Recognition of a LytTR-type domain by a nanobody

The surface this nanobody covers is a set of β-strands and adjoining loops, where aromatic and aliphatic side chains lie beside lysines. It belongs to an HTH LytTR-type domain-containing protein from the Bacteroidota/Chlorobiota group.

Target sequence: MNEPTRLSLHDKVLFEDGSHCCLVALREVRYFETFGNYSKTFFPEGSLLIHRSLNYLESRLPSDHFFRANRQFIVNFSHIQNVHLLKDSTYSIVMSCGKQINISRRRSAAFRELLCL

Starting nanobody: QVQLQESGGGLVQAGGSLRLSCAASRSTYSLVFMNWYRQPPGMQRELVATIDESGSTFYADSVKGRFTISRDRARNTVYLQMNSLKPEDTGVYYCNAIVGPIGSPFARDYWGQGTQVTVSS

In silico complex, binder last:
């Protein structure tokens, strides 16, 4: 097996943290945030560190539900609560948990296409 | 419950140095990471440096070679030595600790109240 299969939104993903394991459904994940050589996964019950980069996660996550917002964040589109268009034609979003995330200039055109569909 | 108290912030001219300290209260949990974040004016908070239980460190590219994170395990204190400061280093600096719950995979974040660092040109 040379290339990992993309995950489905309905898949449960096993997260490990040394001697601990957690099984989390991808549909429950609000967003991922970079943290050094790790990524933090945020869901209603809390957060969990994964020893994987956002670049790696972007290649595995279902691209029709998860969007790379900028260098620091991947967001679950289904959990975006508010979208604000800014003067510089970029966006600021508020996630259902209240987290505010900016869509980078580079990503804003792709984001706008998702909003218009 | 972990309480974090930052100190050492202030006003400094460009090229100068500051040393931030963050003391953690007594902890009933293992401290997996102790970290520094900063929030520049009008921008999102960003990770500056991390130190894990093994002493391994990570630095944001913008601070590599100028900032050094260190940890005093006996005092549950983390330090950030900031040298060659630039105006773009201005912001509120936050101490953050990540504690792994015993018997659970969910980590908990604890945050200090922040300390202002202002670098004048």
């Amino acid at each position: 097996m040379n290339e990992p299969t993309r995950l489905s939104l309905h898949d449960k993903v096993l997260f490990e943290d040394g001697s601990h394991c957690c099984l989390v459904a991808l549909r429950e994940v609000r967003y991922f945030e970079t943290f050094g050589n790790y990524s933090k996964t945020f869901f209603p019950e809390g957060s969990l560190l994964i020893h994987r980069s956002l670049n790696y996660l972007e290649s595995r996550l279902p691209s029709d539900h998860f969007f790379r917002a900028n260098r620091q964040f991947i967001v679950n589109f289904s959990h975006i609560q508010n979208v604000h268009l800014l003067k510089d034609s970029t966006y600021s979003i508020v996630m259902s948990c209240g987290k505010q995330i900016n869509i980078s200039r580079r990503r804003s055109a792709a984001f706008r296409e998702l909003l218009c569909l | 419950q972990v309480q974090l108290q930052e100190s050492g912030g202030g006003l400094v001219q460009a090229g100068g140095s500051l040393r931030l300290s963050c003391a953690a209260s007594r902890s009933t949990y293992s401290l997996v990471f102790m970290n520094w974040y900063r929030q520049p004016p009008g921008m999102q908070r960003e990770l500056v440096a991390t130190i894990d239980e093994s002493g391994s460190t990570f630095y944001a590219d913008s601070v590599k070679g100028r900032f050094t994170i260190s940890r005093d395990r006996a005092r549950n204190t983390v330090y950030l030595q900031m040298n060659s400061l630039k105006p773009e280093d201005t912001g509120v600096y936050y101490c953050n600790a990540i504690v792994g719950p015993i018997g659970s995979p969910f980590a908990r974040d604890y945050w200090g109240q922040g300390t202002q660092v202002t670098v004048s040109s």

Numbering is sequential along each chain and follows no antibody scheme. All structures and binding outcomes here are computed, not measured. Each round makes one or two swaps in the running best, which at first is the starting nanobody.

Round 1. D109S replaces Asp109 in the binder's CDR3, which forms a salt bridge with target Lys40. The predicted binding call is a large loss. The variant cannot be placed reliably on the target. Serine is short and uncharged, so the missing ion pair is the likely cause.

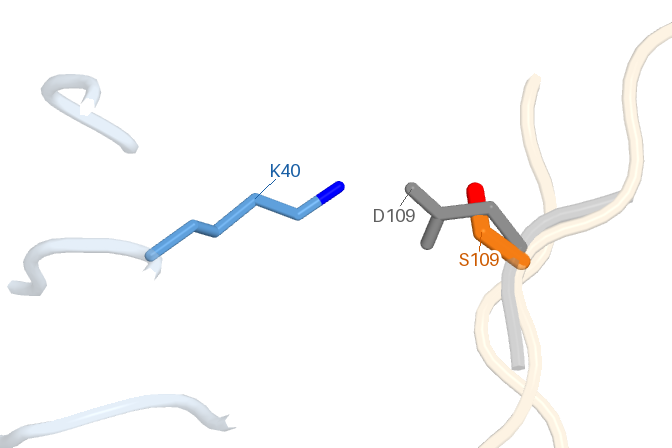
D109S near target Lys40, overlaid on the earlier pose, with the old side chain gray, the new one orange and the target's residues blue. Only one of the repeated predictions is pictured each time, with dashes for its possible hydrogen bonds; only those that persist from model to model count as bonds in the text.

Round 2. F33E+P101N changes CDR1 Phe33, which lies against target Phe35, Tyr38 and Leu49, and CDR3 Pro101, which grazes target His20. The prediction for this pair: a probable wash, leaving the running best unchanged. The binder sits differently, with Glu33 just reaching target Asn37 and Tyr38 and Asn101 making no lasting contact. The new placement may offset the lost aromatic packing.

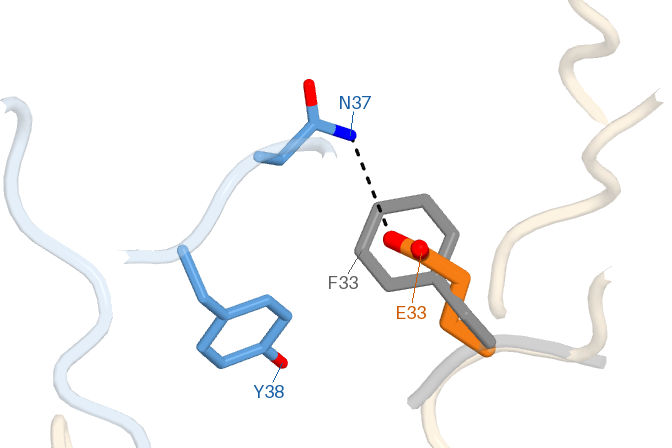
F33E near target Asn37 and Tyr38, with the old binder overlaid on the new pose.

Round 3. F33K+N35F alters binder Phe33 again, along with CDR1 Asn35; both rest on target Phe35. The modelled complex is likely far looser than with the running best. No dependable binding arrangement emerges. A charge beside hydrophobic residues or crowding by the new ring could be responsible, and the pair does not separate the two.

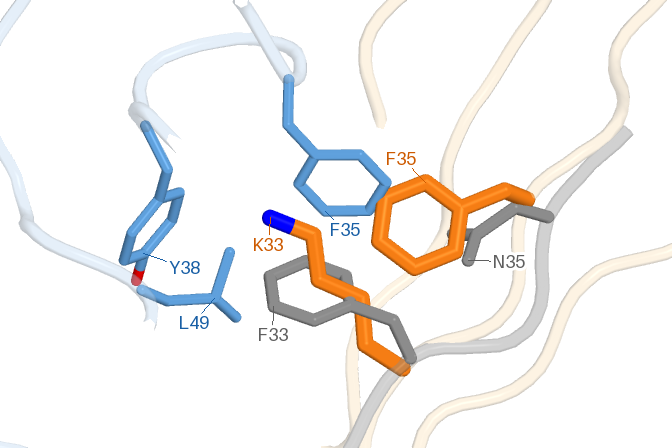
F33K+N35F overlaid on the earlier pose, with target Phe35, Tyr38 and Leu49.

Round 4. I98P replaces Ile98 at the base of CDR3, in contact with target Phe35 and Leu49. Predicted binding is far worse than that of the running best. The variant's position on the target is uncertain. Proline offers less hydrophobic reach and lacks a backbone NH, so it may both shrink the contact and distort the start of the loop.

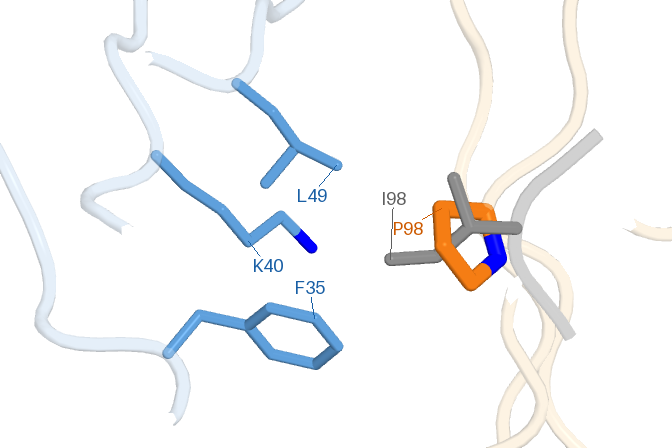
I98P overlaid on the earlier pose, with target Phe35, Lys40 and Leu49.

Round 5. I102M changes CDR3 Ile102, which has no persistent contact with the target. The computed call is a gain, and the swap is carried forward. Met102 makes no lasting contact either, but binder Phe106 now meets target Gly46 and Leu48, while framework Gln44 loses its hydrogen bond to the backbone of target Gln100. The benefit seems indirect: an unbranched side chain may let the loop settle differently.

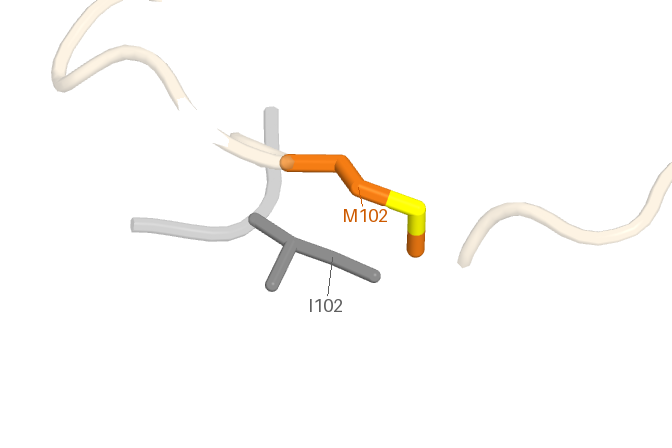
I102M, with the old binder overlaid on the new pose and no target residue near enough to draw.

Round 6. I98W puts tryptophan in place of binder Ile98, which now touches target Phe35 and Lys40. The modelled effect on binding: probable impairment, and a large one. Trp98 spreads over target Lys40, Ser47, Leu48 and Leu49 but leaves Phe35, and binder Gln44 regains its bond to target Gln100. Wider contact need not mean better fit, and the rigid indole is probably too bulky here.

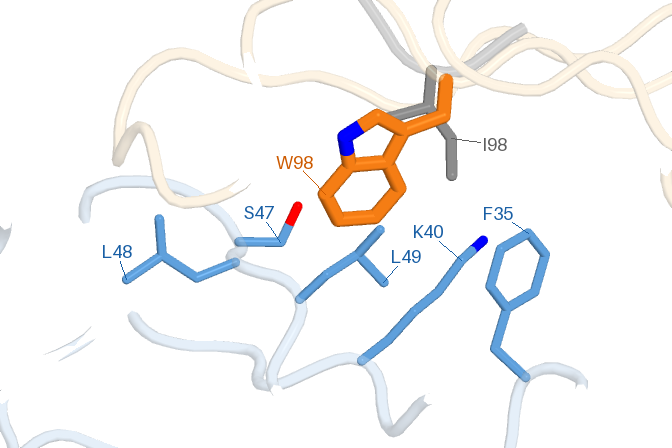
I98W with target Phe35, Lys40, Ser47, Leu48 and Leu49.

Round 7. I98G puts glycine in place of the same binder isoleucine, next to target Phe35 and Lys40. The complex is predicted to be much looser than with the running best. Gly98 holds no steady contact, and the binder shifts on the target. Lost hydrophobic packing and a more flexible backbone are both plausible causes.

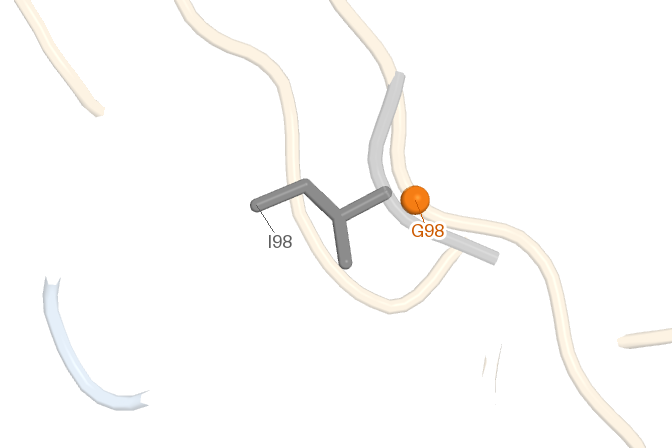
I98G, with the old binder overlaid on the new pose and no target residue within drawing range.

Round 8. N35Y+P105F changes binder Asn35, against target Phe35, and CDR3 Pro105, against target Cys22. Binding is expected to be far worse than that of the running best. No convincing complex is found. As in round 3, a ring at binder position 35 may crowd the target's phenylalanine, though losing the proline could also unsettle CDR3.

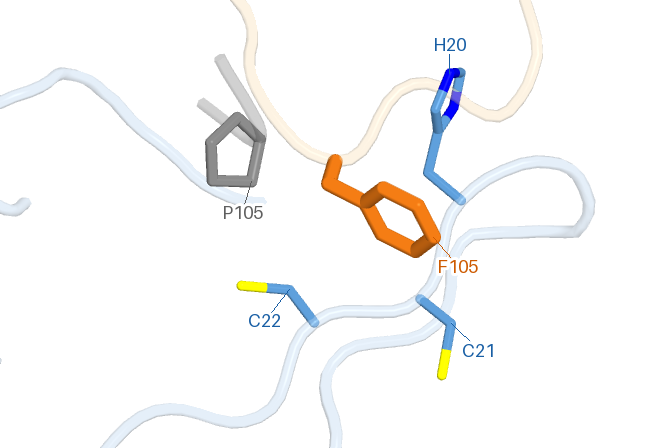
P105F overlaid on the earlier pose, with target His20, Cys21 and Cys22.

Round 9. F58Q replaces CDR2 Phe58, which covers target loop residues Gly36 and Asn37. The predicted call is a heavy loss. The variant has no well-defined placement. Glycine leaves the target's backbone exposed, and a flat ring probably covers it better than a flexible polar chain can.

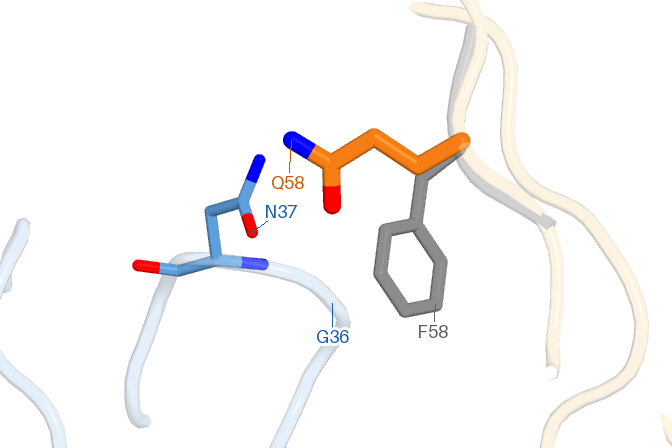
F58Q overlaid on the earlier pose, with target Gly36 and Asn37.

Round 10. F106L changes CDR3 Phe106, which sits among target Phe43, Glu45, Gly46 and Leu48. The forecast for this swap: probable impairment. Leu106 only brushes target Glu45. Withdrawal from the hydrophobic patch likely explains the decline, which comes even though binder Gln44 recovers its bond to target Gln100.

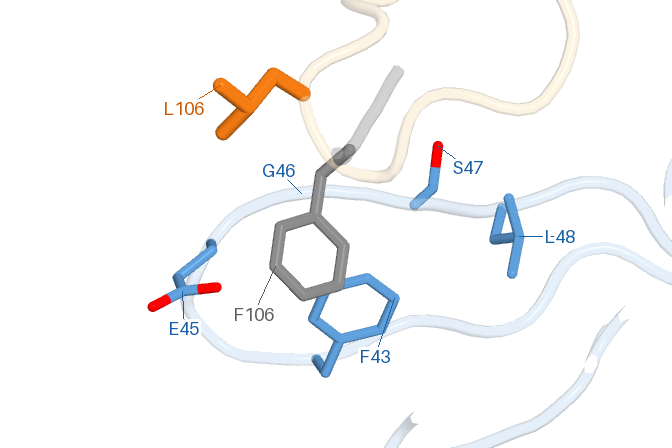
F106L with target Phe43, Glu45, Gly46, Ser47 and Leu48.

Round 11. F106W enlarges the binder's ring over that same patch. The computed complex is likely looser than with the running best. Trp106 keeps target Phe43 and Leu48 and reaches Val24, but gives up Glu45 and Gly46; the bond from binder Gln44 again returns. Shape appears to matter more here than hydrophobic area alone.

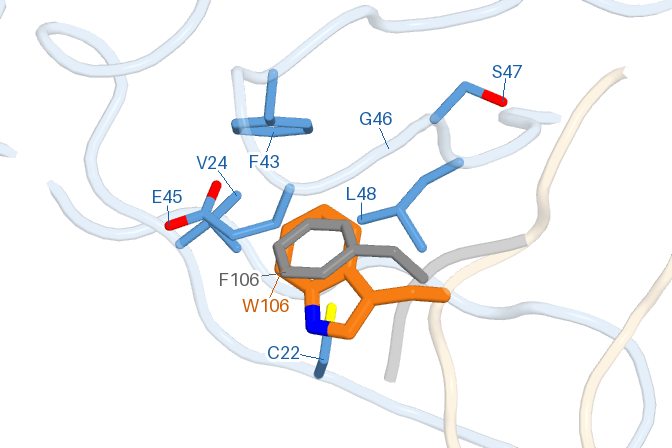
F106W with target residues including Val24, Phe43, Glu45, Gly46 and Leu48.

Round 12. A107I replaces CDR3 Ala107, whose backbone forms a hydrogen bond with that of target Ser47. Predicted binding is on par with that of the running best, and the swap is not kept. Ile107 preserves the bond and adds packing against target Ser47, Leu48 and Leu49. Binder Phe106 also reaches target Cys22, and binder Gln44 bonds to target Gln100. These added contacts leave the flat result unexplained.

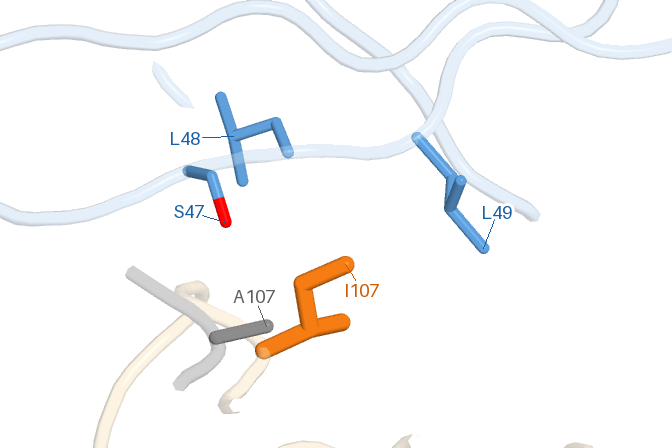
A107I with target Ser47, Leu48 and Leu49.

Round 13. I98M puts methionine in place of binder Ile98, still against target Phe35 and Lys40. The modelled call is a gain, and the swap joins I102M in the running best. Met98 lies along target Lys40 and Leu49. Binder Gln44 now meets target Phe73 and bonds to the backbones of target Gln100 and Asn102, while binder Phe33 leaves target Tyr38. Methionine plausibly adapts to a space that glycine and proline fail to fill and tryptophan overfills.

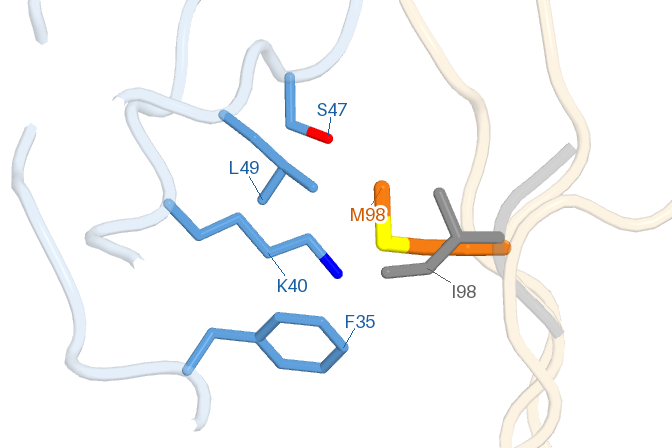
I98M with target Phe35, Lys40, Ser47 and Leu49.

Round 14. N35I changes binder Asn35, which still rests on target Phe35. The computed verdict: probable severe impairment. The variant finds no reliable seat. This single swap shows that position 35 is sensitive in its own right. Branching may crowd the target's ring, or the asparagine amide may support the binder's local structure.

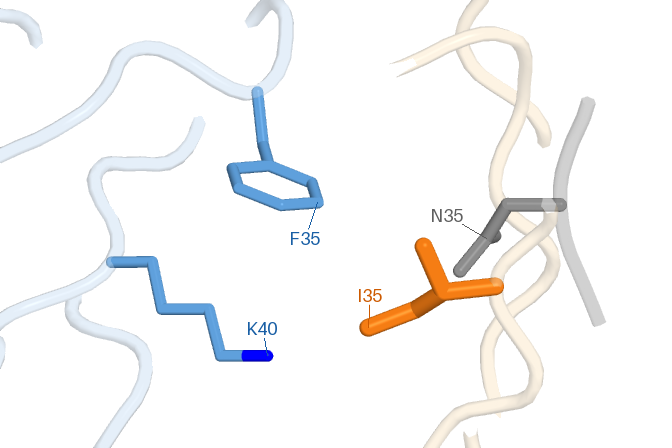
N35I with target Phe35 and Lys40.

Round 15. F58L replaces binder Phe58, now lying over target Gly36. The complex is expected to be far looser than with the running best. Its geometry is left unresolved. Since both leucine and glutamine fare badly, the position seems to need a flat aromatic face, and hydrophobicity alone is not enough.

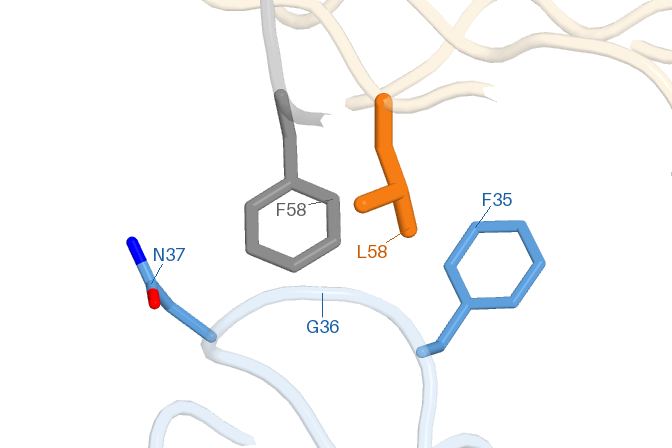
F58L with target Phe35, Gly36 and Asn37.

Round 16. F106I+A107Y changes binder Phe106, on target Phe43, Glu45, Gly46 and Leu48, and binder Ala107, bonded through its backbone to target Ser47. Predicted binding is better than that of the running best, and both swaps are carried forward. Ile106 contacts target Cys22, Phe43, Gly46 and Leu48, while Tyr107 keeps the backbone bond and leans on target Leu49. Binder Pro105 also gains target Asp17 and Leu48. The segment seems to fit better as a unit, and neither swap can be credited alone.

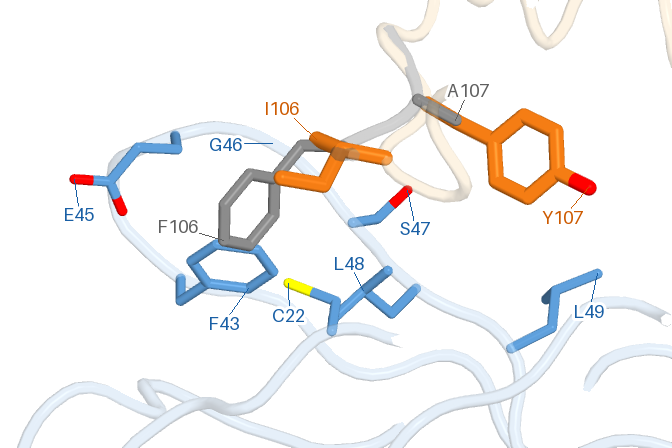
F106I+A107Y with target residues including Cys22, Phe43, Ser47, Leu48 and Leu49.

Round 17. F33Y+G103A alters binder Phe33, against target Phe35 and Leu49, and CDR3 Gly103, which skims target His20. The predicted call is no change, so the running best stands. Tyr33 and Ala103 repeat the old contacts, suggesting that the added hydroxyl and methyl groups find room but no useful partner.

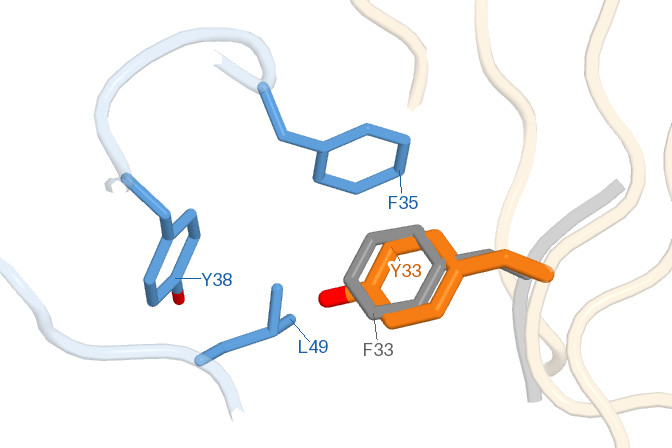
F33Y with target Phe35, Tyr38 and Leu49.

Round 18. F58W+R108F changes binder Phe58, over target Gly36, and CDR3 Arg108, in glancing contact with target Glu45. The modelled result: a probable wash, and neither swap is kept. Trp58 still covers target Gly36, consistent with a preference for a ring there, and Phe108 stays just as marginal to target Glu45.

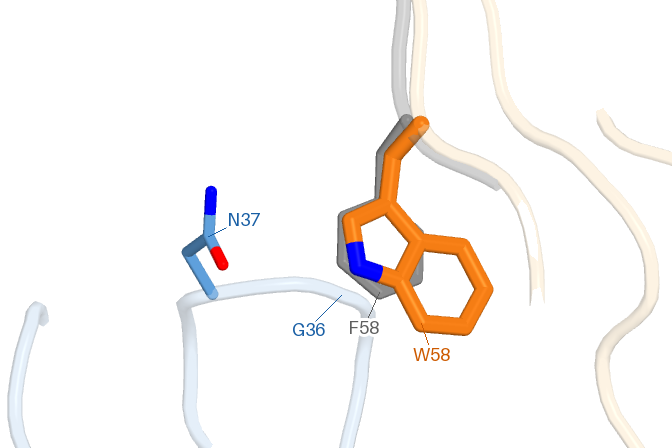
F58W with target Gly36 and Asn37.

The best design overall is the one from round 16, bearing I98M+I102M+F106I+A107Y. It is predicted to bind far better than the starting nanobody, and its interface is modelled with confidence.

Final sequence: QVQLQESGGGLVQAGGSLRLSCAASRSTYSLVFMNWYRQPPGMQRELVATIDESGSTFYADSVKGRFTISRDRARNTVYLQMNSLKPEDTGVYYCNAMVGPMGSPIYRDYWGQGTQVTVSS

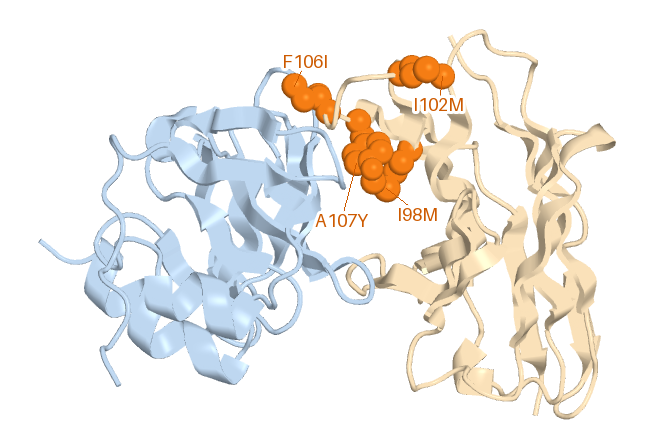
The final complex, with the target pale blue, the binder pale orange and the side chains that differ from the start shown as orange spheres.

The predictions favor a binder that surrounds target Phe35, here with Phe33, Asn35, Leu47, Thr50 and Met98. They prefer asparagine at binder position 35, a medium-sized hydrophobic chain at 98 (methionine best among those tried), an aromatic face at 58 over target Gly36, and aspartate at 109 opposite target Lys40. Binder position 33 appears more tolerant, though it changes only in paired swaps. Framework Gln44 adds hydrogen bonds to the target's backbone, but its bond to target Gln100 appears in better and worse variants alike.

All the predicted gains come from CDR3. They favor methionine at 102, away from direct contact, and Pro105, Ile106 and Tyr107 together over target Cys22, Phe43, Leu48 and Leu49, with the backbone bond to target Ser47 intact. They argue against losing the charge at binder position 109, bulky or branched hydrophobic residues at 35, nonaromatic residues at 58, glycine, proline or tryptophan at 98, and leucine or tryptophan as lone swaps at 106.